Side-chain swaps in a nanobody against an RNase H type-1 domain-containing protein

The target was an RNase H type-1 domain-containing protein from Lactobacillaceae.

Target sequence: MIKIYTDAAVRPIDQQASAGCVIVTDQQQYQLKTALGPMDNHQAEFAAAIWGFEQLQTFQLPPQIVMFYTDSRLVSDAITKNYSHHYAQQLALLNNQLDRFDPVVVQWIPDRDNQGAHHLALQALS

Starting nanobody, numbered sequentially along the chain: QVQLQESGGGLVQAGSSLRLACAATGSGFIILAMGWYRQAPGKQRGMVAIITKNGKIGYADSVKGRFTISRDNAKNTVYLQMNSLKPEDTATYYCHAVTYDIAGGGPDPKEYWGQGTQVTVSS

This is the structural model for those sequences.
Amino acid sequence: MIKIYTDAAVRPIDQQASAGCVIVTDQQQYQLKTALGPMDNHQAEFAAAIWGFEQLQTFQLPPQIVMFYTDSRLVSDAITKNYSHHYAQQLALLNNQLDRFDPVVVQWIPDRDNQGAHHLALQALS
Amino acid sequence: QVQLQESGGGLVQAGSSLRLACAATGSGFIILAMGWYRQAPGKQRGMVAIITKNGKIGYADSVKGRFTISRDNAKNTVYLQMNSLKPEDTATYYCHAVTYDIAGGGPDPKEYWGQGTQVTVSS
């Protein structure tokens, strides 16, 4: 089983966003971070998820269940319902990534349980 | 607690069919995914077929078009219909479930494994 955690951070003054990602496999843990560019908090959560799954794909791991953890209720609900009022394009891009994995299960978690990905996002923001 | 009970393995000739079943029993959990993994001697355990709570299905490339996973939600049971069996399908088949407790908003998932059922396909 693969676990992937994503989170975003957005700097209020200029809306600069960043992503953090933790990937846990049977063998090891990967800690990744990147700048995303300016966007709002919800766009940033989708962008962090898309980027995280792009990184996971580069590992070319054997097919297995992927557990996707996010503290964004908007992202988790959009995947579960296959629908978003305001972020349909971001959901479509995310679904293109998720469809490369067989299968992905999204799970919402509270912020306190996503501190690893959050810390990485904060590191990439500064 | 989750218990997985497998059935349906056996010895068959190439080209034959088998149907595996796996029932999940217990209380206080939600099944996030269930499916089948297999392990042949000298090989690592690999995914065969998985079905998620939302109905998404994944198959290993080697079994696509020959194997079909299905689910009976009322019984918490998954089935693997294995058609056109080949000697390469010979392995121990393990039921696998990923679950979590209902309380607390999604703690770390737990993995459960069946004891395995032998499928042997002769030439």

All structures and outcomes described here were predicted by computation, and none was measured experimentally.

The first candidate carried P109L in CDR3, replacing a proline that packed against the target's M1, K3 and M67. Predicted binding to the target was diminished, and the starting design was kept. No reliable pose emerged, so it was unclear whether the leucine crowded the site or the loop missed the rigid proline.

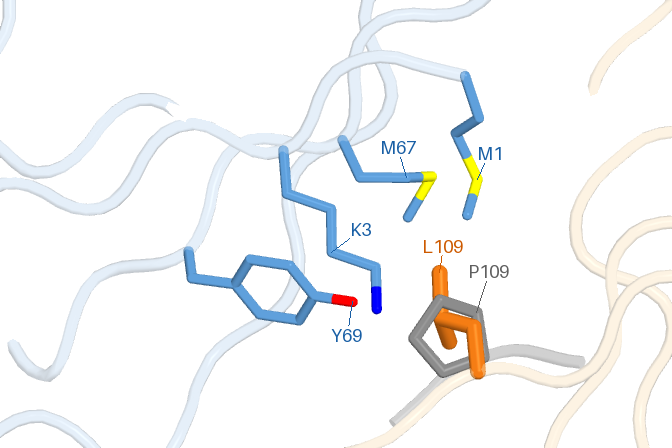
P109L near target M1, K3, M67 and Y69, with the old side chain in gray, the new one in orange and target residues in blue. Each close-up shows one of several predicted models, with close polar atoms joined by dashes; the text goes by what most predictions agree on, which may be fewer bonds.

G106P/P107D changed neighboring CDR3 residues that had no steady contact with the target. Predicted binding strength was higher than for the starting design, and the pair was carried forward. Binder P106 formed a backbone hydrogen bond to target Y69 and packed against target Q107. Binder D107 lay near the like-charged target D113, and binder P109 lost contact with target M67. Moving the proline may have shaped the loop to fit the target's strands, although neither swap was tested alone.

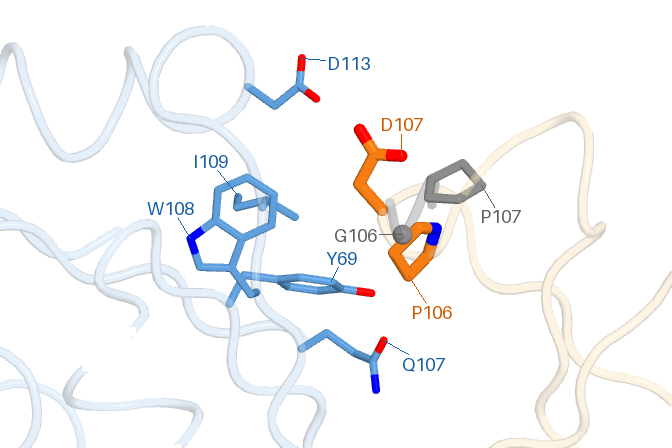
G106P/P107D near target Y69, Q107 and D113.

P109D replaced the CDR3 proline, which now rested on target M1, K3 and Y69. Weaker binding was computed, and the swap was dropped. The aspartate only grazed target K3, despite their opposite charges. Binder Y100 and P106 found new packing, but P106 lost its hydrogen bond to target Y69, suggesting that the loop had shifted to a less favorable position.

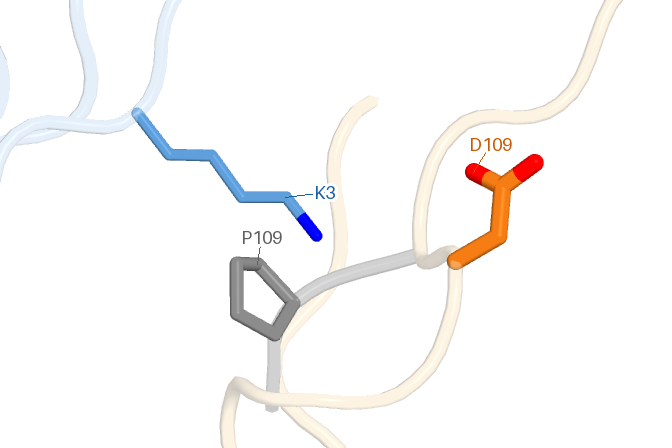
P109D near target K3, with the old binder overlaid on the new pose.

P109Q put a neutral, polar side chain in place of the same proline against target M1, K3 and Y69. The swap likely made the nanobody a looser binder than the best design so far and was discarded. Its pose was uncertain. Leucine, aspartate and glutamine differ in chemistry but all project farther than proline, which hinted at limited room.

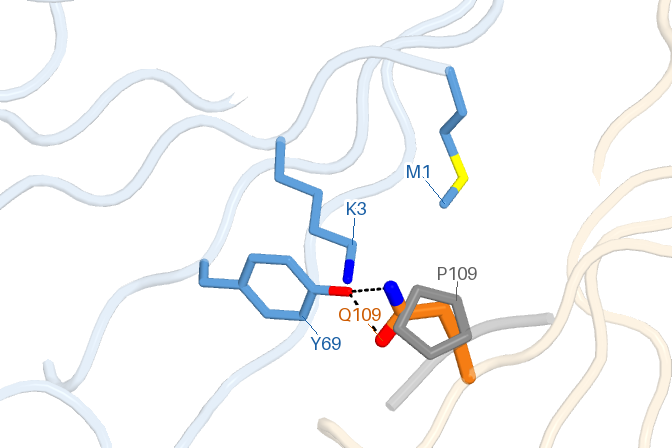
P109Q near target M1, K3 and Y69.

E111Y replaced a CDR3 glutamate that packed on target M1 and lay near the like-charged target D26. Predicted binding was greatly diminished, so the glutamate stayed. The complex could not be modelled with confidence. Any relief of charge repulsion may have been outweighed by the difficulty of fitting an aromatic ring beside the target's N-terminus.

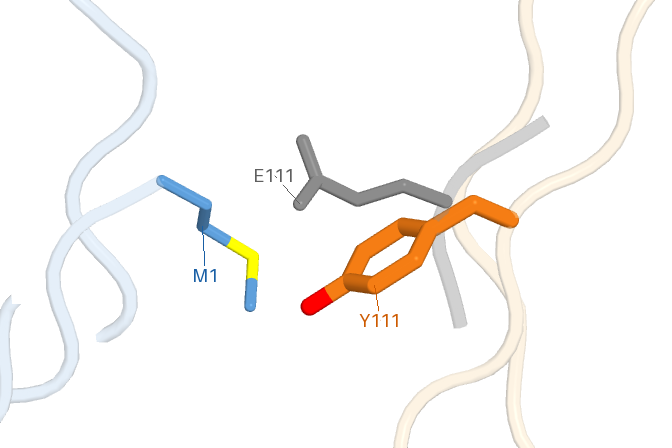
E111Y near target M1.

L32F enlarged a CDR1 leucine that touched target M67. In the model, this variant bound more strongly than the best design so far, and it took that place. The phenylalanine kept the contact with M67 and also reached target V105 and Q107. Its broad, flat ring probably covered more of this largely nonpolar strand surface than leucine could.

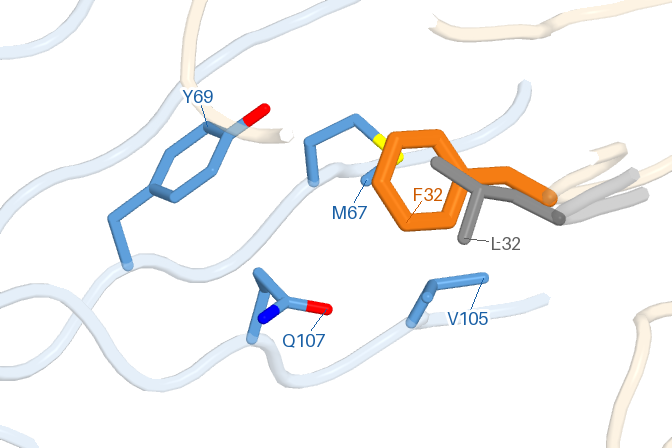
L32F near target M67, Y69, V105 and Q107.

P109A returned to the CDR3 proline, then packed against target M1 and K3. Tighter binding was computed, and the swap was retained. Binder A109 formed a backbone hydrogen bond to target K3, while binder D107 gained its own backbone bond to K3 and packed on target Y69. Unlike proline, alanine has a backbone NH and leaves the chain freer to adjust. The earlier replacements offered that too, so alanine's small size was probably what let the loop settle against the target.

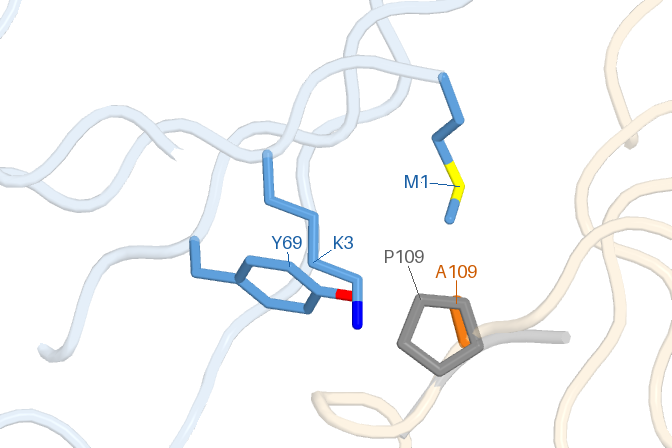
P109A near target M1, K3 and Y69.

V98L lengthened a CDR3 valine that sat against target M1 and I65. The swap likely made the nanobody a much looser binder and was rejected. The leucine kept that packing and added target M67, but the hydrogen bonds from binder A109 to target K3 and from binder E111 to the backbone of target M1 disappeared. Framework M47 also left target P63. The larger side chain may have wedged the surfaces apart.

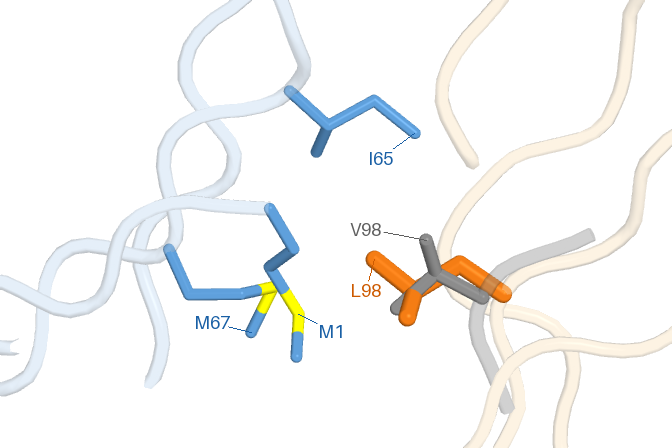
V98L near target M1, I65 and M67.

The next candidate combined P106I/D107L/A109W in CDR3. Binder P106 had supplied a backbone hydrogen bond to target Y69, and D107 and A109 had bonded through their backbones to target K3. Predicted binding was sharply diminished, and none of the swaps was kept. No dependable pose was found. Bulky hydrophobic groups may have disrupted the close backbone approach, consistent with the earlier results at binder position 109, but no single swap could be blamed.

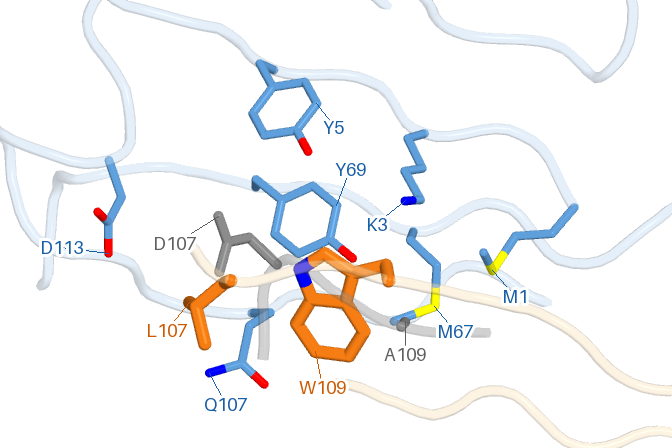
D107L and A109W near target M1, K3, Y69 and D113.

K53D/G58K/D107F spanned CDR2 and CDR3. Binder K53 had hydrogen-bonded to target Q107, G58 had brushed target D102, and D107 had engaged target K3 and Y69. Predicted binding strength fell far below that of the best design so far, and the set was abandoned. Binder K58 gained a salt bridge to target D102 and a hydrogen bond to the backbone of target F101, and binder F107 packed on target Y5. However, binder D53 made no steady contact, the bond from position 107 to target K3 vanished, and binder M47, I50 and T52 lost packing on target P63, I65 and P103, respectively. The new contacts apparently could not offset these losses.

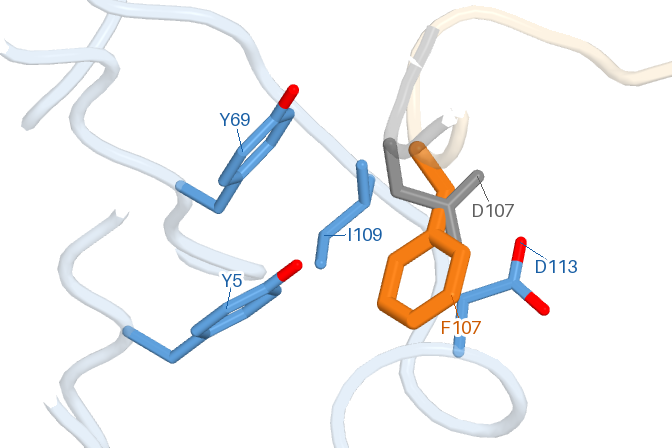
D107F near target Y5, Y69, I109 and D113.

T52P/P106L replaced a CDR2 threonine that packed on target P103 and V105, along with the CDR3 proline that engaged target Y69 and Q107. Much weaker binding was computed, and the pair was set aside. Binder P52 made only slight contact with target V105, and L106 lay against target I109 without the bond to Y69. Binder D107 gained a hydrogen bond to target Y5, but binder M47 and K53 lost their contacts with target P63 and Q107. Adding a proline to one loop and removing one from another may have distorted either or both.

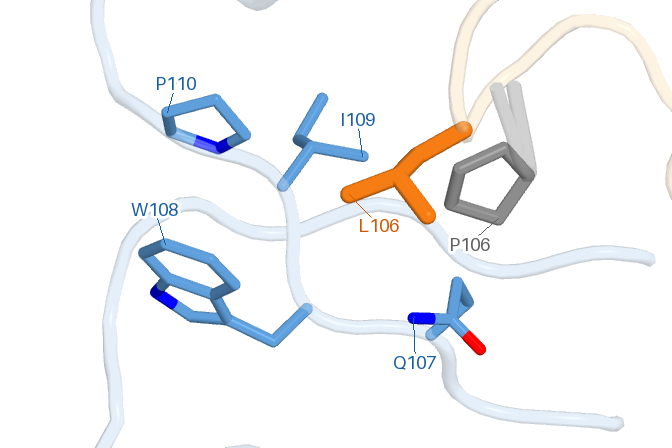
P106L near target Q107, W108, I109 and P110.

I102V/K110E/E111D altered CDR3 again. Binder I102 had no steady target contact, K110 grazed target M1, and E111 packed on M1 and hydrogen-bonded to its backbone, close to target D26. The combination likely made the nanobody a tighter binder, and it became the best design so far. The new residues essentially reproduced the old contacts, including the like-charge approach to D26, while binder A33 gained packing on target I65. These small differences did not clearly explain the gain or show which swap produced it.

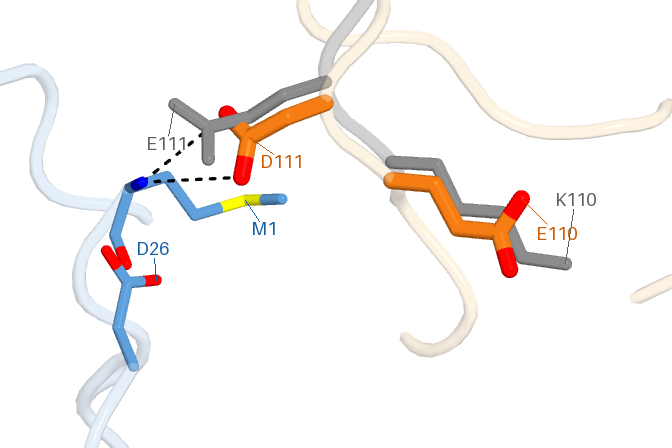
K110E and E111D near target M1 and D26.

V98I/P106F/D107N changed the CDR3 valine then packed against target M1, I65 and M67, together with the loop residues hydrogen-bonded to target Y69 and K3. Modelled binding was greatly diminished, and the swaps were not adopted. The pose was unreliable. Extra bulk at binder position 98 and loss of the proline at 106 were both plausible causes, given earlier candidates, but their effects could not be separated from that of D107N.

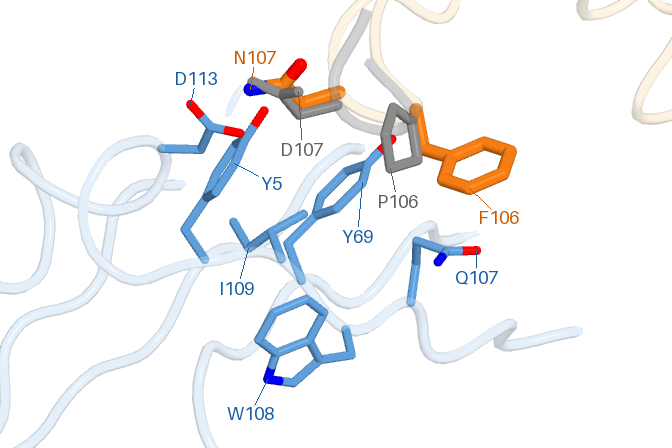
P106F and D107N near target Y5, Y69, Q107 and D113.

D111Y replaced the CDR3 aspartate that packed on target M1 and bonded to its backbone, near target D26. Predicted binding strength was far lower than for the best design so far, so the aspartate remained. As with E111Y, no trustworthy pose was obtained. The position seemed to suit an acidic side chain better than a large ring, despite the neighboring negative charge.

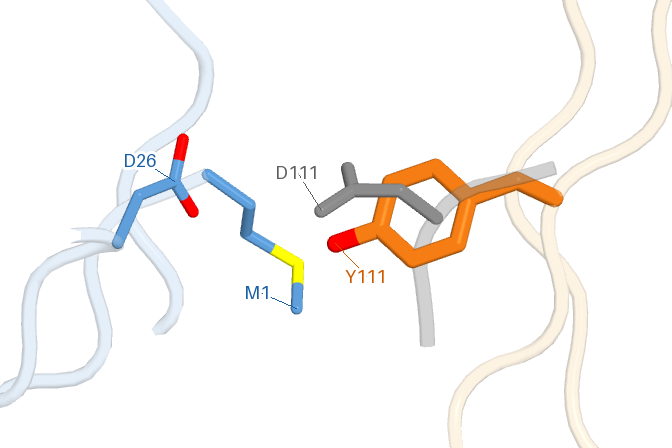
D111Y near target M1 and D26.

I50A shortened a CDR2 isoleucine that packed against target Q64, I65 and P103. Tighter binding was computed, and the swap was carried forward. The alanine still touched I65 and P103, while framework M47 picked up the contact with Q64. Removing the branched side chain may have let this face of the nanobody sit more comfortably on the target.

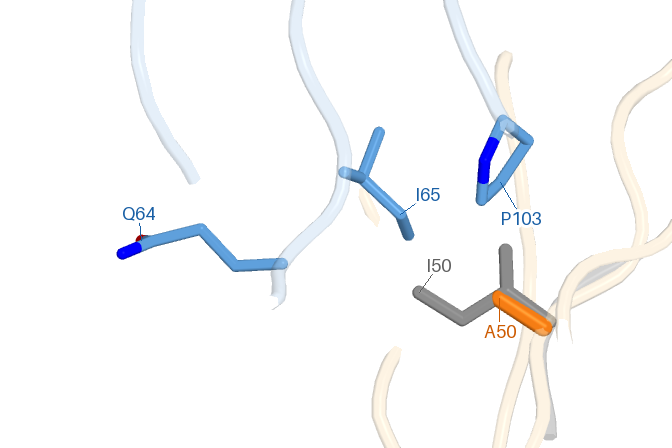
I50A near target Q64, I65 and P103.

D108I/A109G changed a CDR3 aspartate that only skimmed target K3 and the alanine that packed on target M1 and bonded to K3. The pair likely made the nanobody a much looser binder and was rejected. Binder G109 kept the backbone bond to K3 but not the M1 packing, and binder I108 gained packing and a backbone bond with target Y69. Meanwhile, binder P106 lost its hold on target Y69 and Q107, and D107 lost its bond to K3. The loop appeared to have rearranged, perhaps through glycine's flexibility, isoleucine's bulk or both.

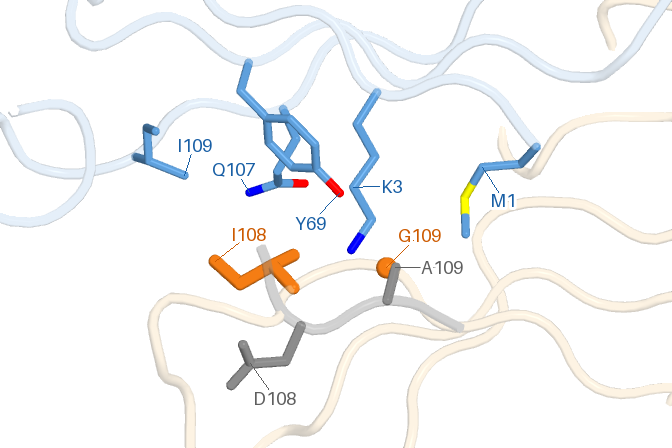
D108I/A109G near target M1, K3, Y69 and Q107.

The best design overall carried L32F/I50A/I102V/G106P/P107D/P109A/K110E/E111D. It was predicted to bind far better than the starting nanobody, with a confidently modelled interface.

Final sequence: QVQLQESGGGLVQAGSSLRLACAATGSGFIIFAMGWYRQAPGKQRGMVAAITKNGKIGYADSVKGRFTISRDNAKNTVYLQMNSLKPEDTATYYCHAVTYDVAGGPDDAEDYWGQGTQVTVSS

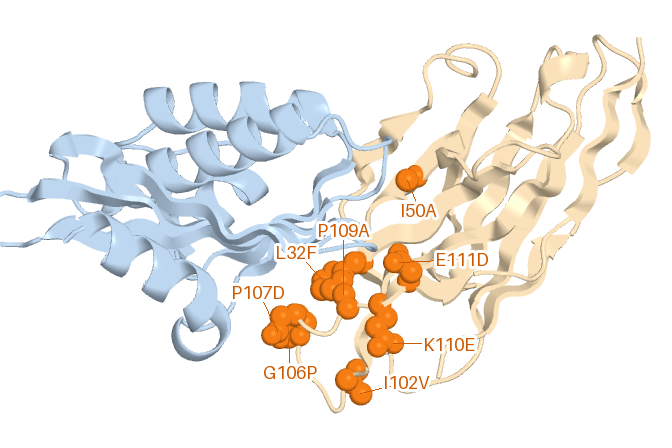
The final complex, with the target in pale blue, the binder in pale orange and side chains that differ from the start as orange spheres.

The predictions favored a binder that covered the target's largely nonpolar patch with closely sized side chains. An aromatic ring suited binder position 32, over target M67, V105 and Q107. Compact residues suited the area around target I65, with alanine at binder positions 33 and 50 and valine at 98. Binder M47 on target P63 and Q64, and T52 on target P103 and V105, completed this surface.

In CDR3, the predictions favored backbone hydrogen bonds to target Y69 and K3, made by proline at binder position 106, aspartate at 107 and alanine at 109, although the first two were never assessed separately. Binder position 111 was best served by an acidic residue bonded to the backbone of target M1. The changes to avoid were larger side chains at binder positions 98 and 109, tyrosine at 111, and combinations that put bulky hydrophobic residues at 106 to 108. No candidate that removed the like charges near target D26 or D113 improved predicted binding, and new contacts did not pay off when they came at the expense of the loop's backbone bonds.